# Side Chains at Work: A Minibinder for a DUF3240 Domain-Containing Protein

The target is a DUF3240 domain-containing protein from the Rhizobium/Agrobacterium group.

Target sequence: MTHLIEILLPVTETFGQAVLGDIRSELTHRFGGVTLHVNAPAEGLWKDGREVETDSIVVVEVMTDEIDRGWWANYRKALEQRFSQEEIVIRASQVERL

Starting minibinder: SLYNLNYAIGSLMLYTMEAFDEEDYDGIEEAFERVFAMADEVEAQEGVDEAKAAKARKKLEGHYEEFLAAQ

Structure prediction before any mutation:
């Protein structure tokens, strides 16, 4: 049974490559791999000339066969401390590896 | 800065998880000493948000107490 773990991280003005590198290293060390979806702040013009700000969110993905709930709870708390956030979202769904 | 202190506390939490399994209690103590010193420096900075700095120290103290209790 494979699980897809998704971590939703808020983007801050200090959020940069060093922070992403730390997260990448931590999760790669424990799980052997990680995928980061970095949504850069997007500035677009609509046909009416309005600029649209896209909320910037980094989604970190890990696939694992088992969920160590104690470890994930502690990792979430560490991330909440690191980013000064009280509710970092970590969610799991079942997936099939093809 | 206060940002750096909160980041260091979070990193310390992850470090202690790994170092505790390796029974490197002296290394953990040294890491706590460094972060407590950083908290002292942040609290001494002019213009710092004193309430947020105190909140960070309280979290750091809580983690240290958990470490002592788990030994």
């Amino acid at each position: 049974m494979t699980h897809l773990i998704e971590i939703l991280l808020p983007v801050t003005e200090t959020f940069g490559q060093a922070v992403l590198g730390d997260i990448r290293s931590e999760l790669t060390h424990r799980f052997g791999g990680v995928t980061l979806h970095v949504n850069a702040p997007a500035e677009g013009l609509w046909k009416d000339g309005r600029e649209v700000e896209t909320d910037s969110i980094v989604v970190v993905e890990v696939m694992t066969d088992e969920i160590d709930r104690g470890w994930w709870a502690n990792y979430r708390k560490a991330l909440e401390q690191r980013f000064s956030q009280e509710e970092i979202v970590i969610r799991a769904s079942q997936v099939e590896r093809l | 800065s206060l940002y750096n202190l909160n980041y260091a506390i979070g990193s310390l939490m992850l470090y202690t998880m790994e170092a505790f399994d390796e029974e490197d209690y002296d290394g953990i103590e040294e890491a706590f000493e460094r972060v407590f010193a950083m908290a002292d420096e942040v609290e001494a900075q002019e213009g710092v948000d004193e309430a947020k700095a105190a909140k960070a120290r309280k979290k750091l103290e809580g983690h240290y107490e958990e470490f002592l209790a788990a030994q």

Every structure and every ranking below was computed, and no experiment stands behind them.

## Helix 1 beside target Gln81 and Arg82

The first mutant carried Asn6Ala, Glu23Gly and Glu66Lys. In the starting design, binder Asn6, on helix 1, hydrogen-bonded to target Gln81. Glu23, in the loop after that helix, and Glu66, on helix 3, had no steady target contact. The mutant ranked lower than the start, which remained the running best. The model gave no placement sure enough to read new contacts from, and the old contacts don't show which of the three mutations mattered.

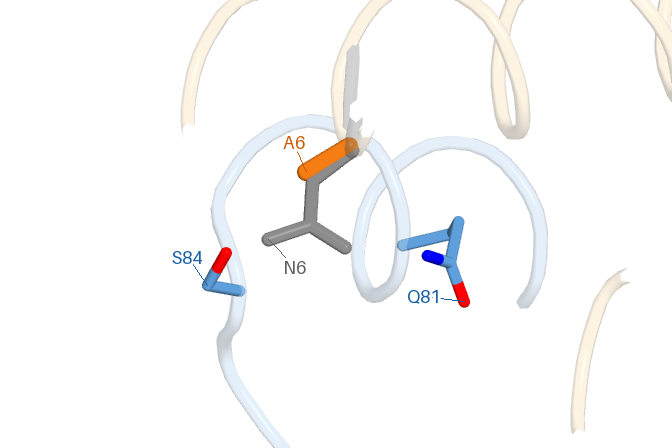
Asn6Ala laid onto the earlier design's pose, with the old side chain in gray, the new one in orange and target Gln81 and Ser84 in blue. Throughout, dashed lines are the polar contacts of just the one model drawn; only those that persist from model to model count as bonds in the text.

The next mutant combined Ile9Glu and Met13Phe, both on helix 1. Ile9 had rested against target Gln81, and Met13 had covered target Lys77, Ala78 and Gln81. This pair underperformed the running best in silico, and the start was kept. No dependable pose came back. Phe is bulkier and stiffer than Met, so crowding at position 13 is one possible reason, but the two mutations were not separated.

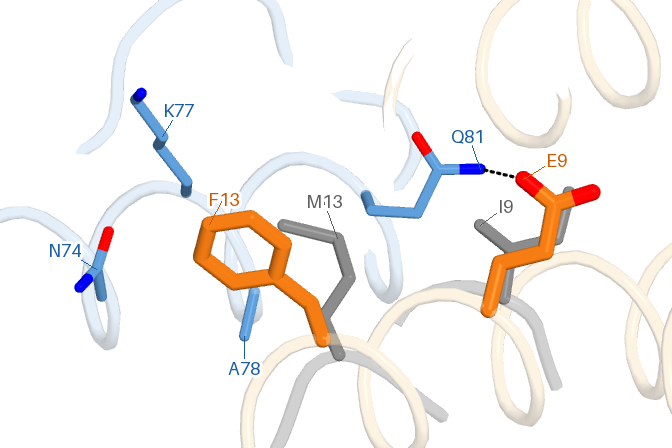
Met13Phe and Ile9Glu near target Asn74, Lys77, Ala78 and Gln81.

Tyr7Ser, Glu18Val and Lys55Arg came next. Tyr7 had lain against target Val19 and Arg82 while hydrogen-bonding to target Asp22. Glu18, near the end of helix 1, only grazed target His29, and Lys55, on helix 3, had no steady contact. The modelled interface deteriorated, so the running best did not change. The new contacts could not be read with confidence. Ser has no aromatic ring to cover Val19 and Arg82, which probably hurt.

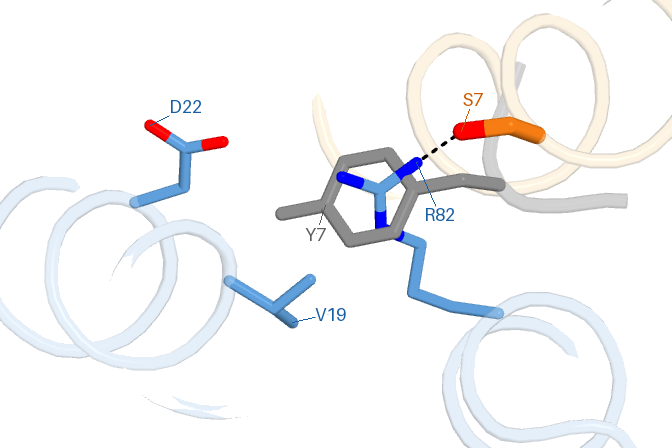
Tyr7Ser near target Val19, Asp22 and Arg82.

Another mutant changed helix 1 at three places: Tyr7Leu, Gly10Phe and Leu14Ile. Tyr7 made the contacts just described, Gly10 passed close to target Ala78, Gln81 and Arg82 with only slight contact, and Leu14 sat against target Tyr75 and Ala78. It was predicted to be damaging, and the start stayed in place. Again the pose was too uncertain to interpret. Leu is greasy, but it lacks Tyr's ring and hydroxyl, a plausible part of the loss. The roles of Phe10 and Ile14 remain open.

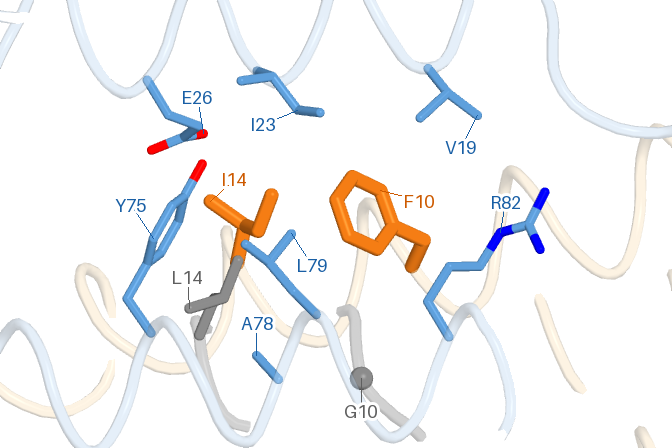
Leu14Ile and Gly10Phe near target Val19, Ile23, Glu26, Tyr75, Ala78, Leu79 and Arg82.

## The end of helix 1, near target Trp71

Met17Tyr and Glu18Met were tried together. Met17 had nestled against target Trp71 and Asn74, while Glu18 only grazed target His29. This mutant outperformed the start in silico and became the running best. Tyr17 now lay against target Gly70, Trp71 and Asn74, and its side chain hydrogen-bonded to the backbone of Trp71. Met18 had no steady contact, and the backbone of binder Met13 gained a hydrogen bond to target Asn74. The likely benefit is that Tyr offers both an aromatic face and a polar group, although the effect of Met18 was not isolated.

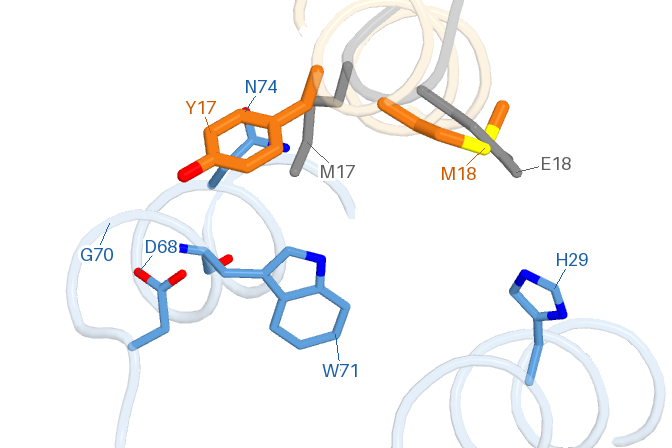
Met17Tyr and Glu18Met near target His29, Asp68, Gly70, Trp71 and Asn74.

## Target Gln81 and its polar neighbours

On this new background came Asn6Ala, Ala8Leu and Ala51Glu. Asn6 still hydrogen-bonded to target Gln81, whereas Ala8, on helix 1, and Ala51, on helix 3, had no steady target contact. The mutant ranked far lower, and the running best was kept. No reliable pose was available, and the contacts don't explain so large a drop.

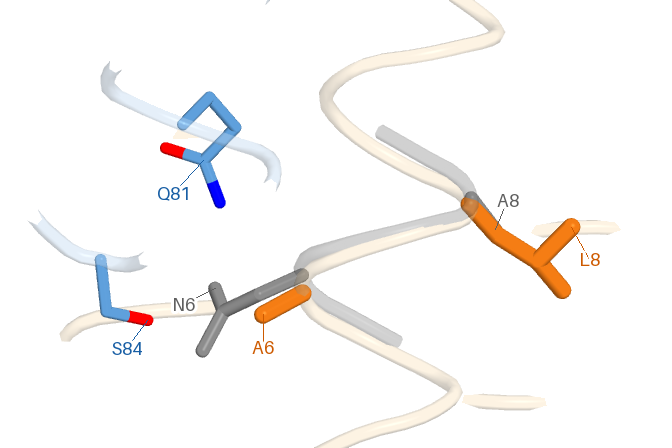
Asn6Ala and Ala8Leu near target Gln81 and Ser84.

The following mutant joined Ala8Leu to Ile9Gln and Lys55Glu. Ala8 had no steady contact, Ile9 leaned on target Gln81, and Lys55 came only loosely near target Glu86. The modelled interface improved greatly, and this became the running best. Gln9 kept its contact with Gln81 and added a hydrogen bond to it. The whole pose shifted: binder Tyr3 gained a hydrogen bond to target Asp22, and binder Tyr15 both touched and hydrogen-bonded to target Glu26. In exchange, Tyr3 left target Thr14, Tyr17 left target Gly70, and the Met13 backbone bond to Asn74 disappeared. Leu8 and Glu55 had no steady contact. Pairing one polar amide with another probably helped at position 9, but the gain belongs to the three mutations jointly.

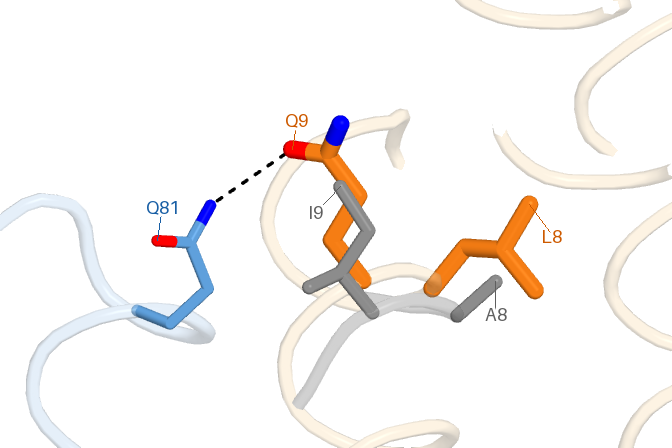
Ile9Gln and Ala8Leu near target Gln81.

Asn6Tyr and Gln9Phe were tested next. Asn6 now hydrogen-bonded to target Gln81 and Ser84, and Gln9 had the contacts just gained. This mutant was expected to be a far weaker binder, and the running best stood. Its pose could not be trusted. Phe cannot hydrogen-bond through its side chain, so losing the link to Gln81 is a reasonable suspect, with Tyr6 as a second.

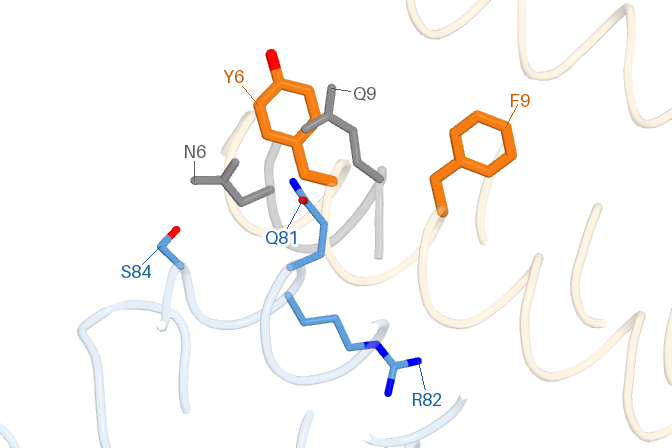
Asn6Tyr and Gln9Phe laid onto the earlier design's pose, near target Gln81, Arg82 and Ser84.

## The N-terminal loop and target Asp22

Asn4Tyr, Tyr7Glu and Asp21Tyr followed. Asn4, in the N-terminal loop, touched target Thr14. Tyr7 covered target Val19, Arg82 and Phe83 and hydrogen-bonded to Asp22. Asp21, in the loop after helix 1, sat near target Asp68, which has the same charge. The mutant ranked far below the running best, which was kept, and its contacts were left unresolved. Glu7 lacks the ring and shares its negative charge with target Asp22, a likely handicap, though three mutations were made at once.

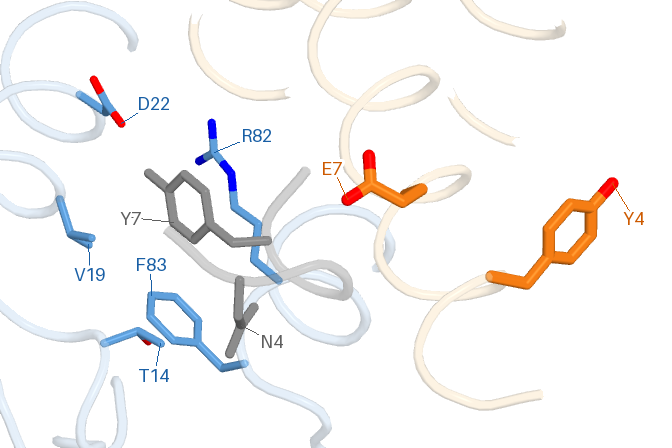
Tyr7Glu and Asn4Tyr laid onto the earlier design's pose, near target Thr14, Val19, Asp22, Arg82 and Phe83.

Tyr3Asp was then paired with Asn6Gln. Tyr3, in the N-terminal loop, hydrogen-bonded to target Asp22, and Asn6 did the same with target Gln81 and Ser84. In silico this pair underperformed by a wide margin, leaving the running best unchanged. The model did not settle on a clear arrangement. Asp3 would place a negative charge near negative Asp22, which may have contributed, but the longer Gln6 cannot be ruled out.

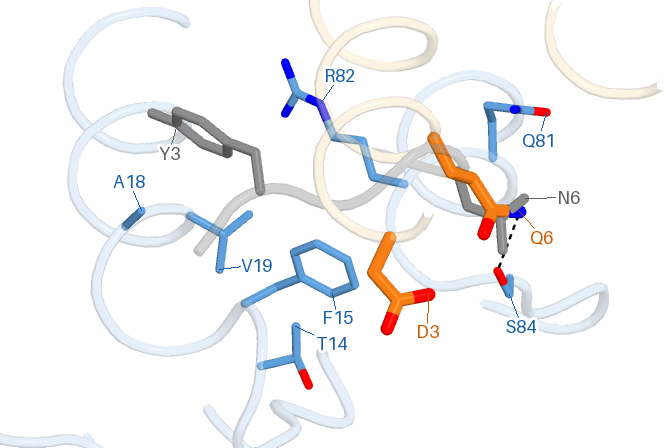
Asn6Gln and Tyr3Asp near target Thr14, Phe15, Ala18, Val19, Gln81, Arg82 and Ser84.

## The loop after helix 1, near target His29 and Arg30

Asn4Leu and Glu22Trp made up the next mutant. Asn4 touched target Thr14. Glu22 hydrogen-bonded to target His29 and formed a salt bridge with target Arg30. The combination was predicted to be strongly damaging and was not carried forward. Its pose was too doubtful to describe. Trp has no charge with which to answer Arg30, a probable cost, while the share due to Leu4 is unknown.

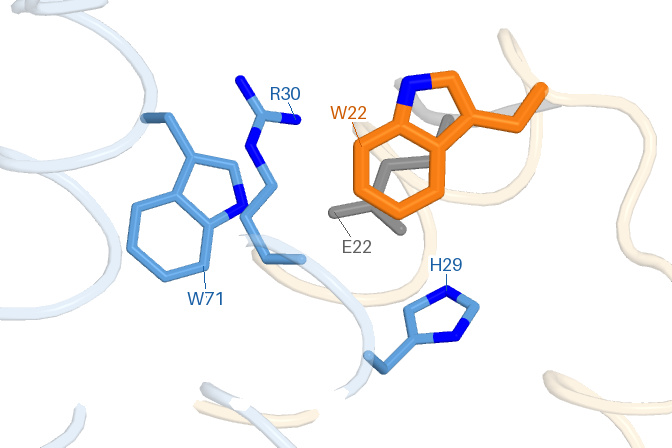
Glu22Trp laid onto the earlier design's pose, near target His29, Arg30 and Trp71.

A further mutant held Tyr3Asn, Gly10Met and Asp24Ser. Tyr3 hydrogen-bonded to target Asp22, Gly10 had only slight contact with target Ala78, Gln81 and Arg82, and Asp24 rested against target His29. It ranked far lower, so the running best remained. No contacts could be assigned. Asn3 is polar but has no aromatic ring, one possible weakness among three changes.

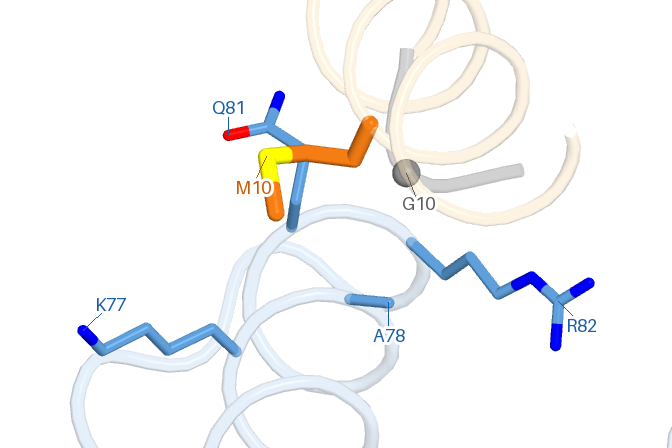
Gly10Met laid onto the earlier design's pose, near target Lys77, Ala78, Gln81 and Arg82.

## Position 6 and target Glu26

Asn6Ala returned, this time with only Glu23Gly. Asn6 hydrogen-bonded to target Gln81 and Ser84, while Glu23 had no steady contact. The mutant ranked higher and became the running best. Ala6 kept only light contact with target Gln81, Arg82 and Ser84, Gly23 had no steady contact, and binder Glu22 lost its hydrogen bond to target His29. The contacts don't explain the gain, since hydrogen bonds were given up. The same two mutations had ranked lower on the starting design alongside Glu66Lys, so either that third change or the different background made the difference.

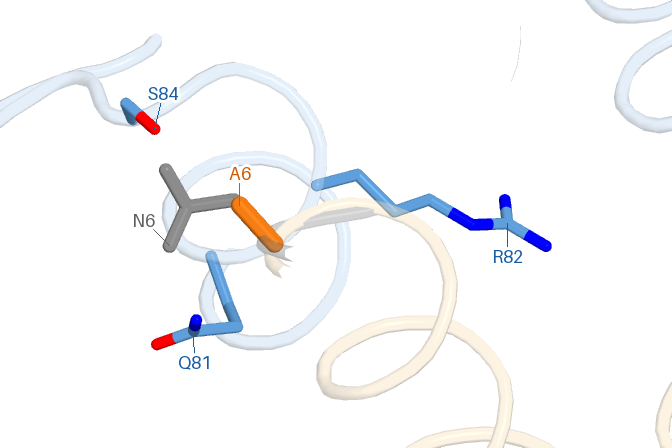
Asn6Ala near target Gln81, Arg82 and Ser84.

Ala6Thr, Tyr15Lys and Met38Asn were next. Ala6 had its light contacts, Tyr15 touched and hydrogen-bonded to target Glu26, and Met38, on helix 2, only brushed target Asp22. The modelled interface deteriorated severely, and the running best held. The placement was unreliable. Lys15 has a charge that should attract Glu26, yet it lacks the ring of Tyr, which may be what was missed.

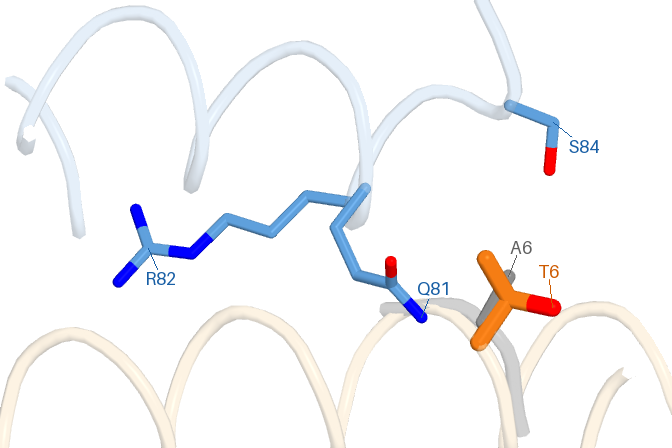
Ala6Thr near target Gln81, Arg82 and Ser84.

Tyr7Arg was then combined with Tyr15Ser. Tyr7 lay against target Val19 and Arg82 with a hydrogen bond to Asp22, and Tyr15 kept its contacts with Glu26. Such a mutant was expected to be a much weaker binder, and it was dropped. No firm pose emerged. Both mutations removed an aromatic ring from the interface, the simplest explanation, though it doesn't say which loss weighed more.

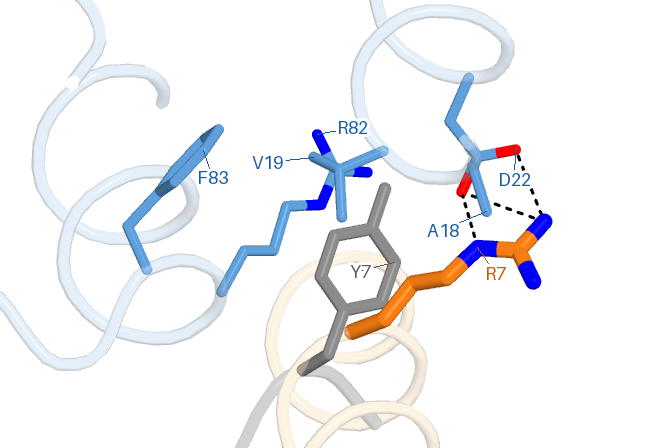
Tyr7Arg near target Ala18, Val19, Asp22, Arg82 and Phe83.

## Both ends of helix 1, and the start of helix 2

Asn4Tyr and Met18Tyr were introduced together. Asn4 had slight contact with target Thr14 and Arg82, and Met18 had none that was steady. The pair ranked far lower, and the running best was retained. With no trustworthy pose and so little contact beforehand, the size of the drop is unexplained.

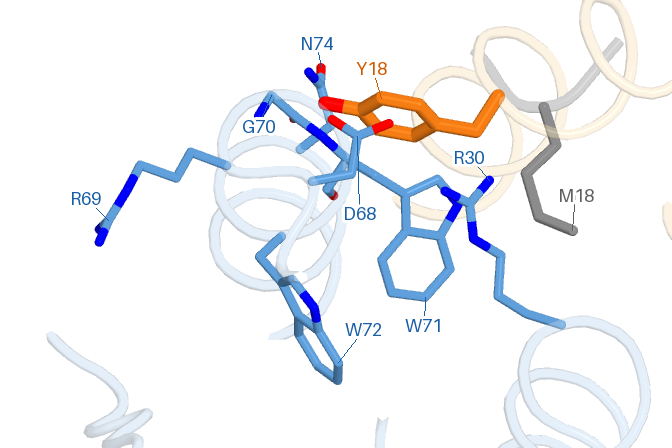
Met18Tyr laid onto the earlier design's pose, near target Arg30, Asp68, Arg69, Gly70, Trp71, Trp72 and Asn74.

Asp24Glu was joined by Gly27Gln. Asp24 touched and hydrogen-bonded to target His29, and Gly27, at the start of helix 2, came only lightly near the same His29. This mutant, too, underperformed the running best by far, and the contacts could not be resolved. Glu keeps the charge of Asp but is longer, so the fit beside His29 may be tight. Gln27 adds bulk there as well.

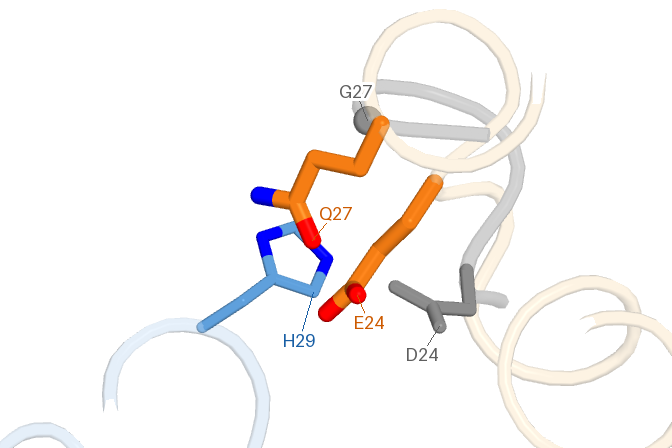
Asp24Glu and Gly27Gln laid onto the earlier design's pose, near target His29.

## The best design

The overall best was the mutant that added Asn6Ala and Glu23Gly to the earlier Met17Tyr, Glu18Met, Ala8Leu, Ile9Gln and Lys55Glu. It was predicted to be far better than the start.

Best design: SLYNLAYLQGSLMLYTYMAFDEGDYDGIEEAFERVFAMADEVEAQEGVDEAKAAEARKKLEGHYEEFLAAQ

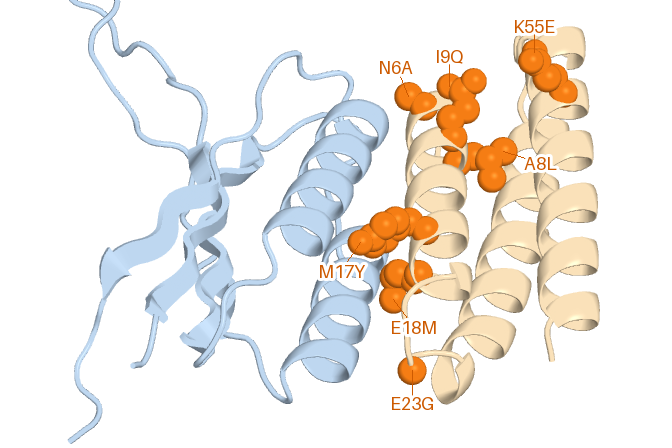
The whole final complex, with the target in pale blue, the binder in pale orange and the side chains that differ from the start as orange spheres.

## What this target wants from a binder

The predictions favor a helix lined with tyrosines. Tyr7 is the best-supported position: Ser, Leu, Glu and Arg all ranked lower there, always in company with other mutations. It covers target Val19 and Arg82 and hydrogen-bonds to Asp22. Tyr3 and Tyr15, which reach target Asp22 and Glu26, also look worth keeping, as does Tyr17 against target Trp71 and Asn74.

Position 9 appears to want a polar amide facing target Gln81. Gln was part of a large gain, while Glu and Phe were part of losses. Position 6 accepted Ala on the improved background, but Tyr, Gln and Thr all came with large drops, so a small side chain looks safest. Met13 and Leu14 contribute greasy contact near target Ala78, and their one replacement each ranked lower in a mixed mutant.

In the loop after helix 1, acidic side chains suit target His29 and Arg30. In the final model, Asp21 forms a salt bridge with Arg30 and Asp24 hydrogen-bonds to His29. Both Ser and the longer Glu at position 24 accompanied large drops.

The predictions advise against trading the tyrosines for charged or small side chains, and against adding bulk at Gly10 or Gly27. They also caution against changing Asn4, where Tyr and Leu fared badly. Since most mutations were tested in groups, these remain leads to test one at a time.